A nanobody against a helix-turn-helix domain, one swap at a time

The target is a DNA binding, helix-turn-helix domain containing protein from a viral metagenome.

Target sequence: MQTVKYDTSETGWRTILKDYAADLLEKFILEWRLEGKTFEMNSGEAFRYESKQLEEQDRTISRASIIFALNDMVDMGLLAYRDKTGKGGHHRVYSLAMTPLQLEVYVVTNILQRVRDTWPDVYQKVVEVVQ

Starting nanobody, the first working design: QVQLVESGGGLVQAGGSLRLSCTASGRTSSIFNMAWFRQAPGKEREFLATVFLALGDTYYMDSVKGRFTISRDKGKNTVYLQMDSLKPEDTAVYYCTAMRGGFGKYDYWGQGTQVTVSS

Predicted complex (target, then binder):
Amino acid sequence: MQTVKYDTSETGWRTILKDYAADLLEKFILEWRLEGKTFEMNSGEAFRYESKQLEEQDRTISRASIIFALNDMVDMGLLAYRDKTGKGGHHRVYSLAMTPLQLEVYVVTNILQRVRDTWPDVYQKVVEVVQ
Amino acid sequence: QVQLVESGGGLVQAGGSLRLSCTASGRTSSIFNMAWFRQAPGKEREFLATVFLALGDTYYMDSVKGRFTISRDKGKNTVYLQMDSLKPEDTAVYYCTAMRGGFGKYDYWGQGTQVTVSS
């Protein structure tokens, strides 16, 4: 299982996710904030959403890439899924596995822990200064 | 390595309650959060709730919100799932899992404990 790779040339969720995965996560966050409740998508809905986003850039994406991105975010604990029975049998329906605020705390905590583990003495001195 | 052991499953009548426990051992200082999943026969494993160990805050899926409460005993590295107002559809094997910091994934799983809710 690969560790997350930081891309310091990016901002926001693209710092730790591929662009199409970040787009999907941001969709879940946006809908949560707009509706004040859990927003759900299956892989087909996610695929149609992201395909439309990429179309403006003359890009395409496979359904398989979307499914991998969703499930990778489940493995990271950013998303969860449940079974839904409906037209076409069983399928996964995805939603956030924490609130948007908890997601922000999750990211910040993981970054700070990595910095602390890499340079513990320097980290301690920096924390004292920033106070 | 982290090892997780669940307990507290059993048979209970609808409307009843059970309390599940999950005790972590090994390199527990690396754990970022602990969570409960369940898997009913013929269904995929379903996320239910998590507790984040740094701040102690929690998150619940809508299917269990208001009926289930996740909590922890910091001194014993133990997480609980209090399940109230149980329904037959809550029948499943319940799994405890943990995620390490540093953008880990759910890599540590208990063996599961059976919960059966009779009508």

No one has measured binding for anything shown here; the structures and the outcomes alike are computed predictions.

1. Q: M99 sits in the binder's CDR3 loop and packs against the target's M76. The candidate makes one swap, M99Y. Verdict on M99Y?
A: Detrimental, by a large predicted margin, so the working design keeps M99. The model finds no placement for Y99 that it trusts. Perhaps a stiff aromatic ring fits poorly where a flexible methionine sat.

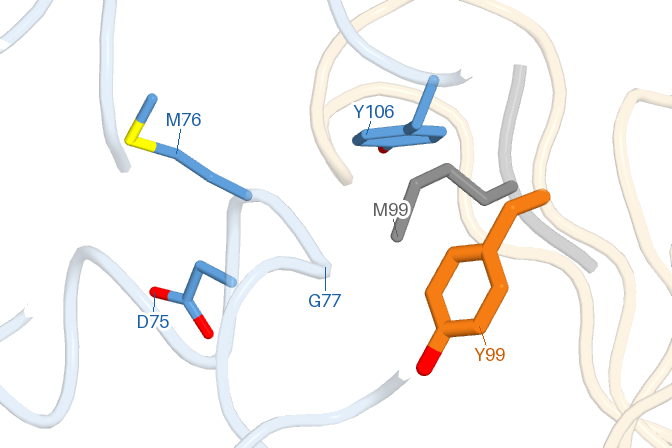
M99Y in close-up, with the old side chain in gray, the new one in orange and target residues including M76 and Y106 in blue. Here and below, any dashes link polar atoms that lie close in one sampled model; the text goes by what most predictions agree on, which may be fewer bonds.

2. Q: Y59, in CDR2, packs on the target's W32, A97, M98 and T99, and its side chain hydrogen-bonds to the backbone of L96. The swap is Y59G. Is the Y59G variant worse at binding the target than the working design?
A: Yes, it is predicted to be far worse, and Y59 stays. No reliable pose emerges. Glycine has no side chain, so it can supply neither the packing nor that hydrogen bond, which probably explains the drop.

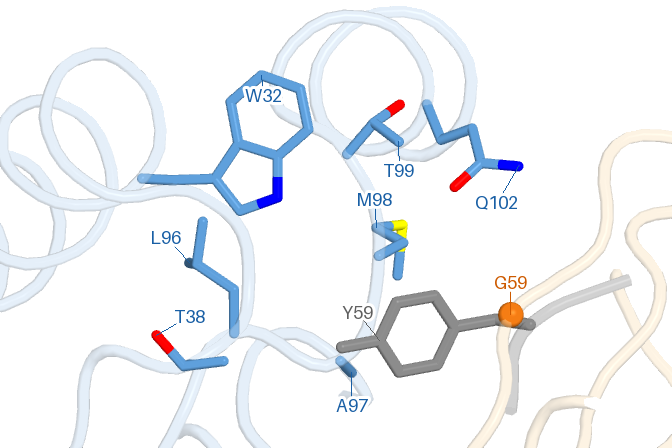
Y59G in close-up, beside the target's W32, L96, A97, M98 and T99.

3. Q: Y106, near the end of CDR3, shares a backbone-to-backbone hydrogen bond with the target's D75. The swap is Y106N. Compare the Y106N variant with the working design: which is expected to bind more tightly?
A: The working design, which therefore stands; the candidate is predicted to be worse. Its interface can't be modelled with confidence. The one listed contact runs through the backbone, which asparagine also has, so the contacts don't explain the loss.

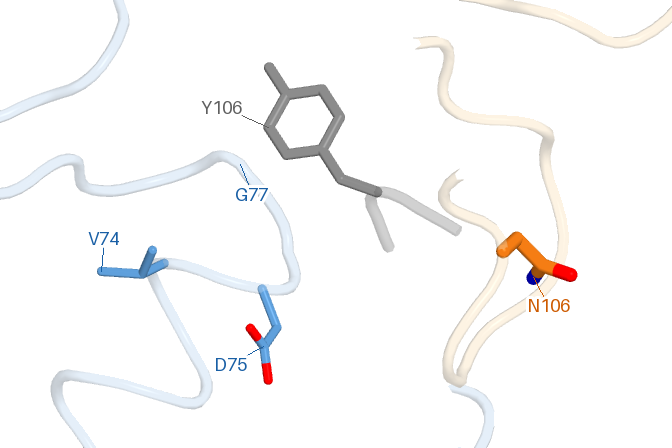
Y106N laid onto the earlier design's pose, near the target's V74, D75 and G77.

4. Q: G101, in CDR3, only grazes the target's N110 and Q113. The swap is G101L. G101L: keep or toss, on predicted binding?
A: Toss; predicted binding worsens, and G101 remains. The modelled pose is too uncertain to read new contacts from. A likely problem is that leucine is greasy, while the nearby N110 and Q113 are polar.

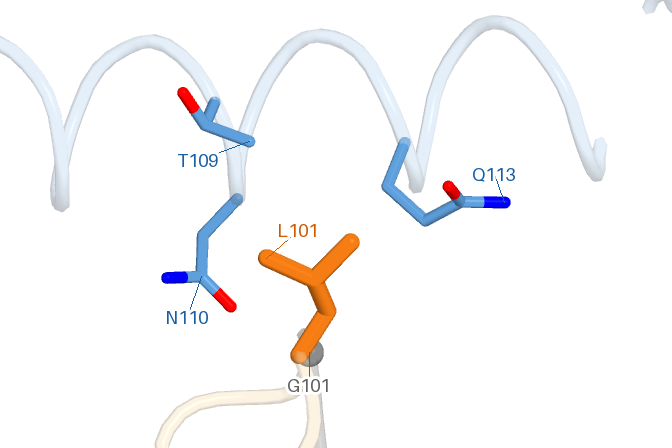
G101L in close-up, facing the target's T109, N110 and Q113.

5. Q: Four swaps arrive together: F32M + Y59W + G101S + G104M. F32 (CDR1) packs on the target's Y106 and T109. Y59 has the packing and hydrogen bond described above, while G101 and G104 (both CDR3) make only glancing contact. If it isn't too much trouble, could you let me know whether this set is likely to hurt the interaction with the target?
A: Yes, it likely hurts it, and badly; the working design is unchanged. None of the four new residues gets a dependable position. The swaps can't be separated, though replacing F32 does give up an aromatic ring that packed on the target.

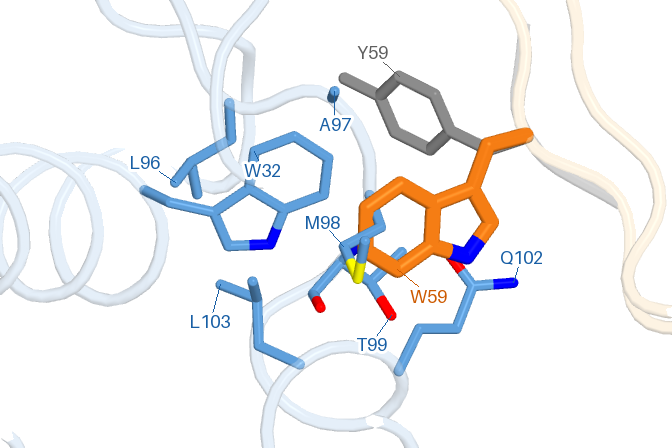
Y59W, one of the four swaps, laid onto the earlier design's pose near the target's W32, L96, A97 and M98.

6. Q: D57, in CDR2, packs on the target's Q102 and hydrogen-bonds to it. The swap is D57S. Verdict on D57S?
A: Detrimental, with a large predicted loss, so D57 stays. The model can't settle on a pose. Serine is polar too, but it is shorter and uncharged, and may be a weaker partner for Q102.

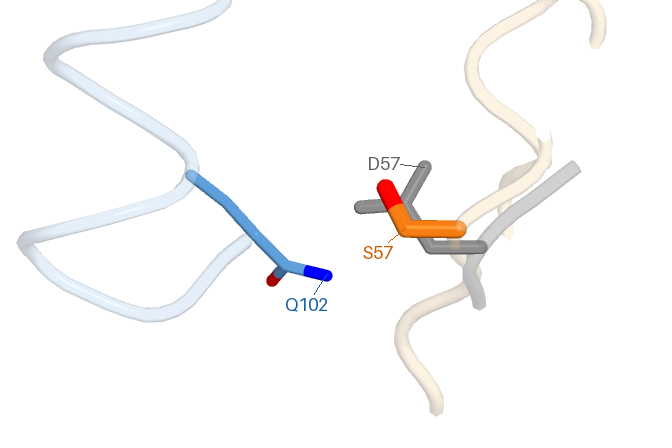
D57S in close-up, next to the target's Q102.

7. Q: Back to Y106 and its backbone link to the target's D75. The swap is Y106F, which removes only the ring's hydroxyl. Is the Y106F variant worse at binding the target than the working design?
A: Yes, it is predicted to be worse, and Y106 is retained. Once more the pose is not trustworthy. The hydroxyl seems to matter, yet it makes no listed contact with the target, so the reason stays open.

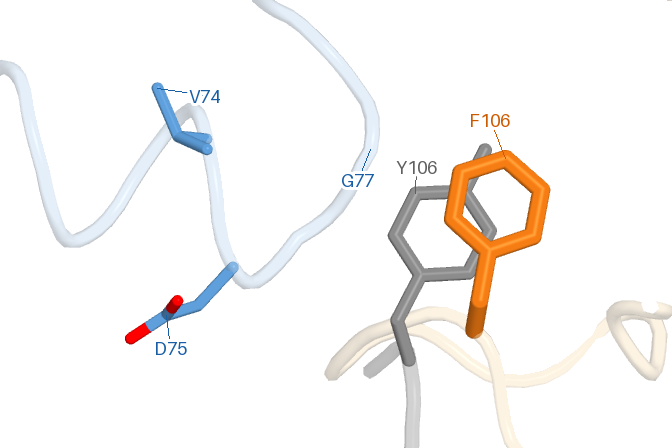
Y106F in close-up, near the target's V74, D75 and G77.

8. Q: D57 again, with its hydrogen bond to the target's Q102. This time the swap is D57I. Compare the D57I variant with the working design: which should bind the target more tightly?
A: The working design, by a wide predicted margin, so D57 holds its place. The model offers no firm pose. Isoleucine's side chain is purely greasy and can't hydrogen-bond to Q102, which likely costs binding.

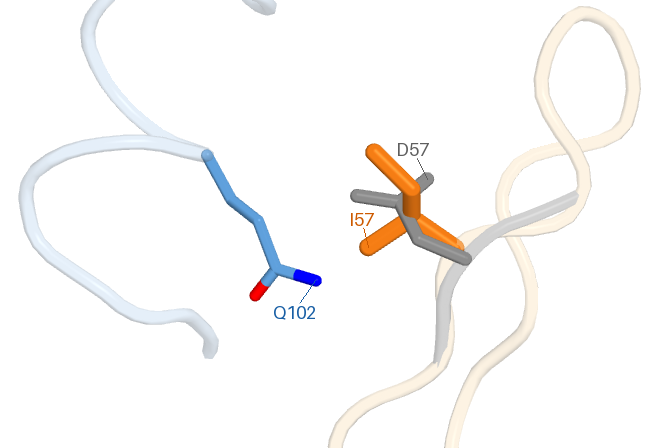
D57I laid onto the earlier design's pose, next to the target's Q102.

9. Q: The next candidate combines S30D + F52L + D57I + K105P. S30 (CDR1) has no steady contact. F52 (CDR2) packs on the target's M98 and Q102, and D57 bonds to Q102. K105 (CDR3) forms a salt bridge with the target's D72 and packs on D75 and M76. Keep or toss, on predicted binding?
A: Toss; predicted binding worsens greatly, and none of the four is adopted. The pose is unresolved. D57I alone was already predicted to be far worse, and proline, being uncharged, can't replace K105's salt bridge. How the blame divides is unknown.

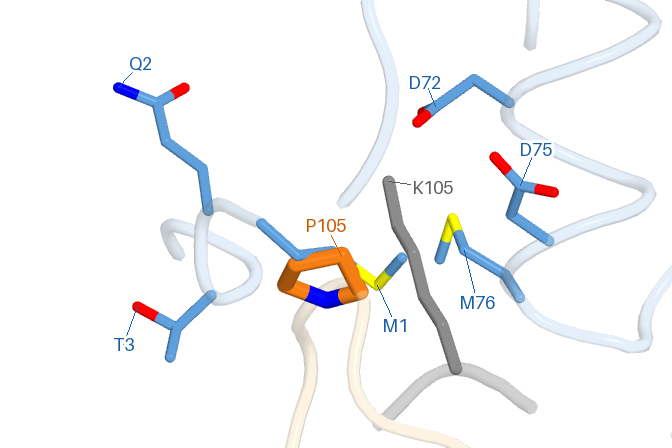
K105P, one of the four swaps, laid onto the earlier design's pose near the target's D72, D75 and M76.

10. Q: Now F52L + D57F + G101R + G102L. F52 and D57 have the contacts just described, and G101 only brushes the target. G102 (CDR3) uses its backbone to hydrogen-bond to the target's N110. If it isn't too much trouble, could you let me know whether this set is likely to hurt the interaction?
A: Yes, it likely hurts it severely, so the working design carries on as it was. No convincing pose appears. Phenylalanine at 57 can't offer Q102 a side-chain hydrogen bond, which may contribute, but nothing here isolates any one swap.

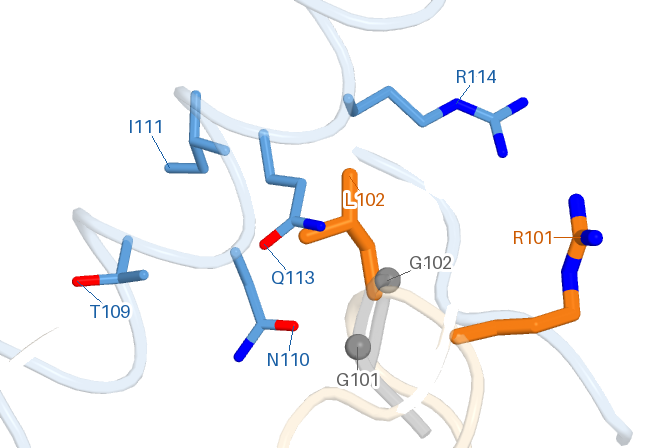
G102L and G101R in close-up, near the target's N110, I111, Q113 and R114.

11. Q: G101 still only grazes the target's N110 and Q113. The swap is G101K. Verdict on G101K?
A: Beneficial, according to the prediction, and K101 joins the working design. The new side chain packs on Q113. Lysine's long, charged side chain probably suits this polar patch better than leucine's greasy one.

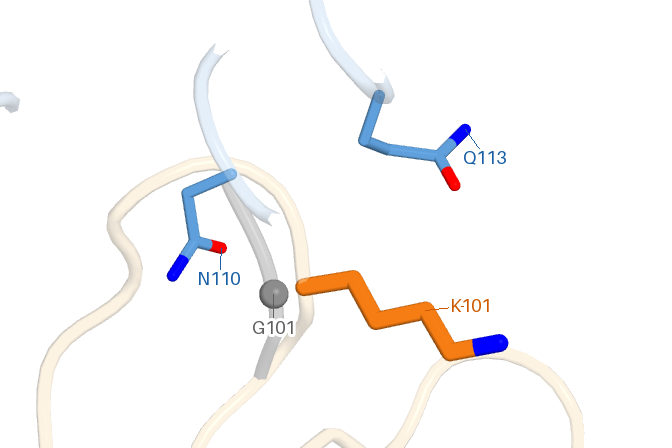
G101K in close-up, reaching the target's N110 and Q113.

12. Q: Another set: D57S + R100F + F103W + Y106L. D57 bonds to the target's Q102, and R100 (CDR3) packs on M1. F103 (CDR3) packs on V4, I16, Y106, V107, N110, I111 and R114 of the target, with a backbone hydrogen bond to N110. The binder's Y106 packs on G77 and keeps its backbone link to D75. Is this variant worse at binding the target than the working design?
A: Yes, it is predicted to be far worse, and all four swaps are dropped. The pose is not one to rely on. Tryptophan may be too large for the space F103 fills, but D57S was strongly unfavorable by itself, so the cause is mixed.

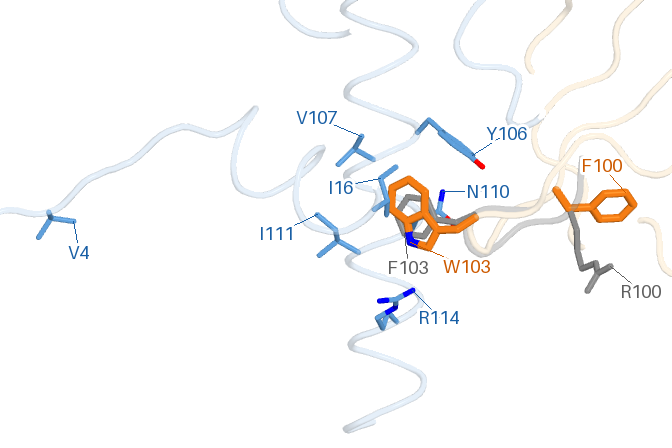
F103W and R100F in close-up, near the target's V4, I16, Y106, V107 and N110.

13. Q: R100, in CDR3, packs on the target's M1. The swap is R100E, which reverses the charge. Compare the R100E variant with the working design: which is predicted to bind the target more tightly?
A: The R100E variant, so E100 is carried forward. Curiously, E100 has no steady contact with the target, and the packing on M1 is gone. The contacts don't account for the gain.

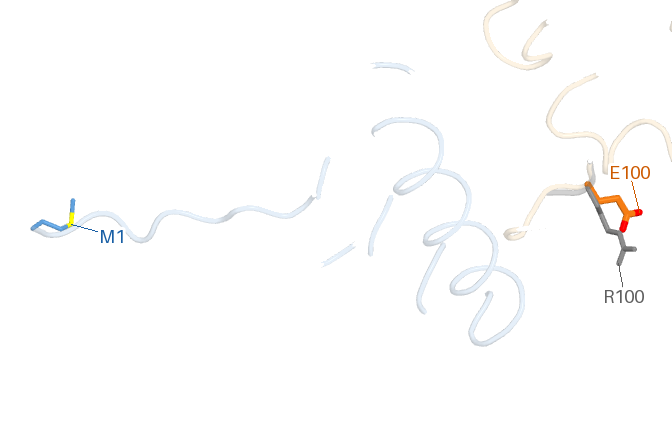
R100E in close-up, beside the target's M1.

14. Q: The candidate is Y59E + M99H + G104Q + Y106W. Y59 packs on the target's W32, K37, A97, M98 and T99 and bonds to the backbone of L96. M99 packs on M76, G104 barely meets D75 and M76, and the binder's Y106 has its contacts with D75 and G77. Keep or toss, on predicted binding?
A: Toss; predicted binding worsens by a large margin, and the working design stays put. No pose can be trusted. Glutamate lacks the aromatic ring that packed at position 59, a plausible part of the loss, though the four swaps are not separated.

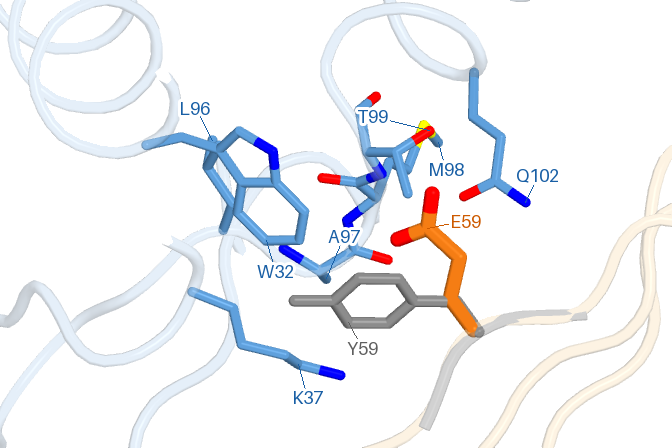
Y59E, one of the four swaps, laid onto the earlier design's pose near the target's W32, K37, A97 and M98.

15. Q: K105 makes a salt bridge with the target's D72 and packs on D75 and M76. The swap, on its own, is K105Y. If it isn't too much trouble, could you let me know whether K105Y is likely to hurt the interaction with the target?
A: Yes, it likely hurts it a great deal, so K105 stays for now. Yet Y105 packs on Q2, D75 and M76 and hydrogen-bonds to D72. The salt bridge is lost, as are E44's contacts with D83 and F103's with R114. These changes don't clearly explain so large a drop.

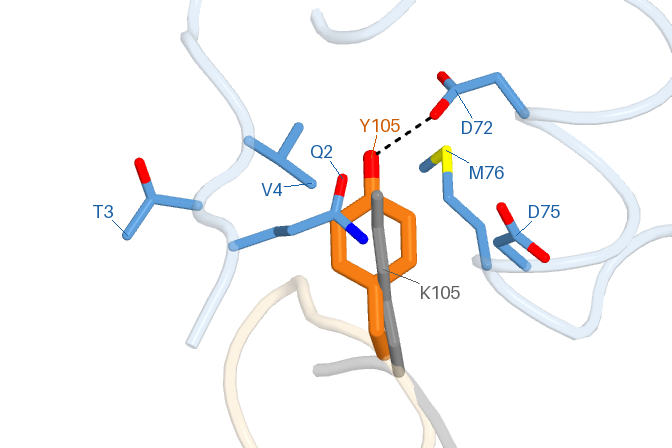
K105Y, made alone, in close-up near the target's Q2, D72, D75 and M76.

16. Q: F103 packs on the target's I16, Y106, V107, N110, I111 and R114, and its backbone hydrogen-bonds to N110. The swap is F103Y. Verdict on F103Y?
A: Detrimental, in the prediction, so F103 remains. Y103 keeps the backbone bond but now packs on M1 and T3, having left its former neighbors. The added hydroxyl is polar, and probably unwelcome in a largely greasy pocket.

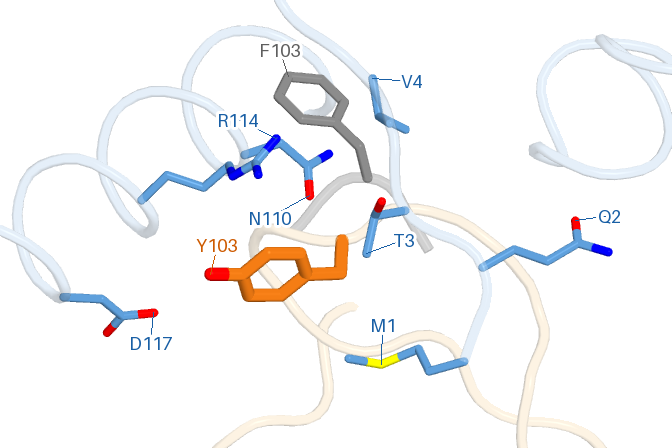
F103Y in close-up, near the target's M1, T3 and N110.

17. Q: Four swaps come together: S30D + F52L + A54E + K105Y. S30 and A54 (CDR2) have no steady contact. F52 packs on the target's M98 and Q102, and K105 has its salt bridge with D72. Is this variant worse at binding the target than the working design?
A: No, it is predicted to be better, and all four swaps are adopted. The pose shifts. E54 packs on Q113 and forms a salt bridge with R116, while Y105 packs on Q2, T3, V4, D72, D75 and M76 and bonds to D72. D57 loses its bond to Q102, L52 touches little and D30 nothing steady. The new salt bridge may help, but no single swap can claim the gain.

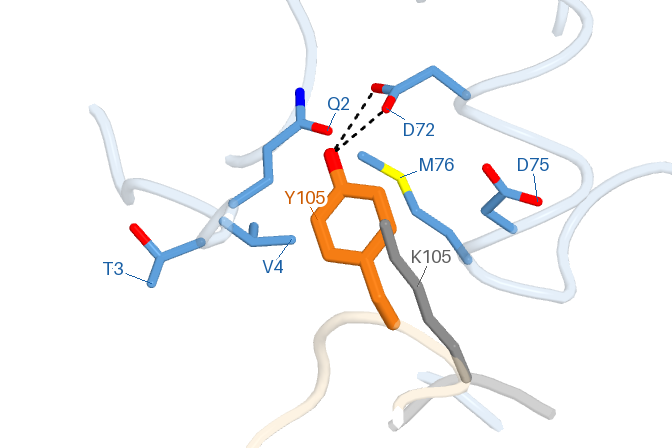
K105Y, as part of the four-swap set, in close-up near the target's Q2, T3, V4, D72 and M76.

18. Q: The candidate is S29E + L52W + K101P + G102F. S29 (CDR1) and L52 make slight contact. K101 now forms a salt bridge with the target's D117 and packs on Q113 and R114, with a backbone hydrogen bond to R114. G102 has backbone hydrogen bonds to Y6 and N110. Compare this variant with the working design: which is expected to bind more tightly?
A: The working design, by a large predicted margin, so it stands. W52 gains packing on M98, Q102, V105 and Y106, and F102 packs on Y6 and R114. P101, however, keeps only Q113. Losing lysine's charge, and with it the salt bridge to D117, is one likely cost among four untangled swaps.

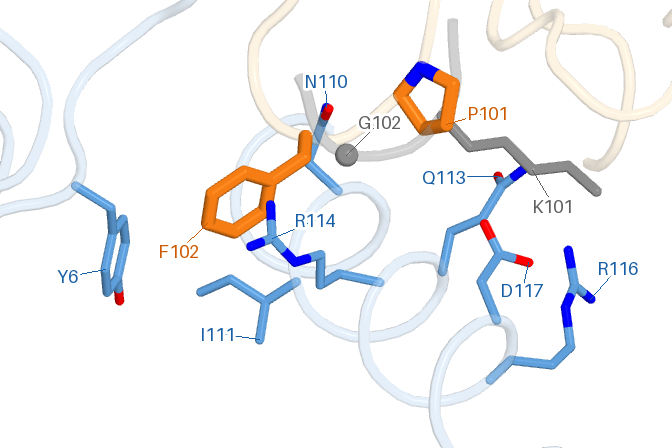
G102F and K101P in close-up, near the target's Y6, N110, Q113, R114 and D117.

The best design overall is therefore the one carrying G101K, R100E, S30D, F52L, A54E and K105Y, predicted to bind far better than the start: QVQLVESGGGLVQAGGSLRLSCTASGRTSDIFNMAWFRQAPGKEREFLATVLLELGDTYYMDSVKGRFTISRDKGKNTVYLQMDSLKPEDTAVYYCTAMEKGFGYYDYWGQGTQVTVSS

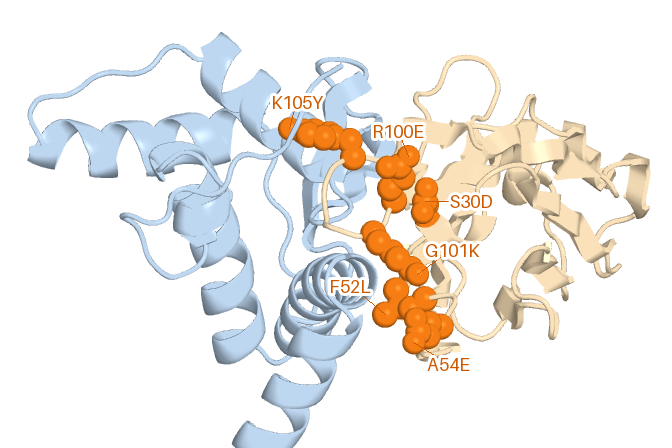
The whole final complex, with the target in pale blue, the binder in pale orange and the side chains that differ from the start as orange spheres.

What does this target want from a binder? The predictions favor a greasy aromatic at the heart of CDR3: F103, set among V4, I16, L78, Y106 and V107 of the target. Tyrosine there looks worse, and tryptophan failed only in company. Nearby, flexible M99 against M76 is favored over tyrosine.

Around that core, charge appears useful. A lysine at 101 suits Q113 and D117, where leucine does not, and a glutamate at 54 can meet R116, though its benefit was never isolated. E44 pairs with R92 in the framework and was not tested. At 105, tyrosine looks poor alone but acceptable within the set that shifted the pose, so its value depends on context.

Keep tyrosine at 59, since glycine is strongly disfavored, and at 106, where even phenylalanine costs something for reasons unseen. D57 resisted serine and isoleucine in the early pose; whether it still matters after the shift is untested. Above all, the predictions advise against greasy side chains at 57 and 101, and against trimming the side chain at 59.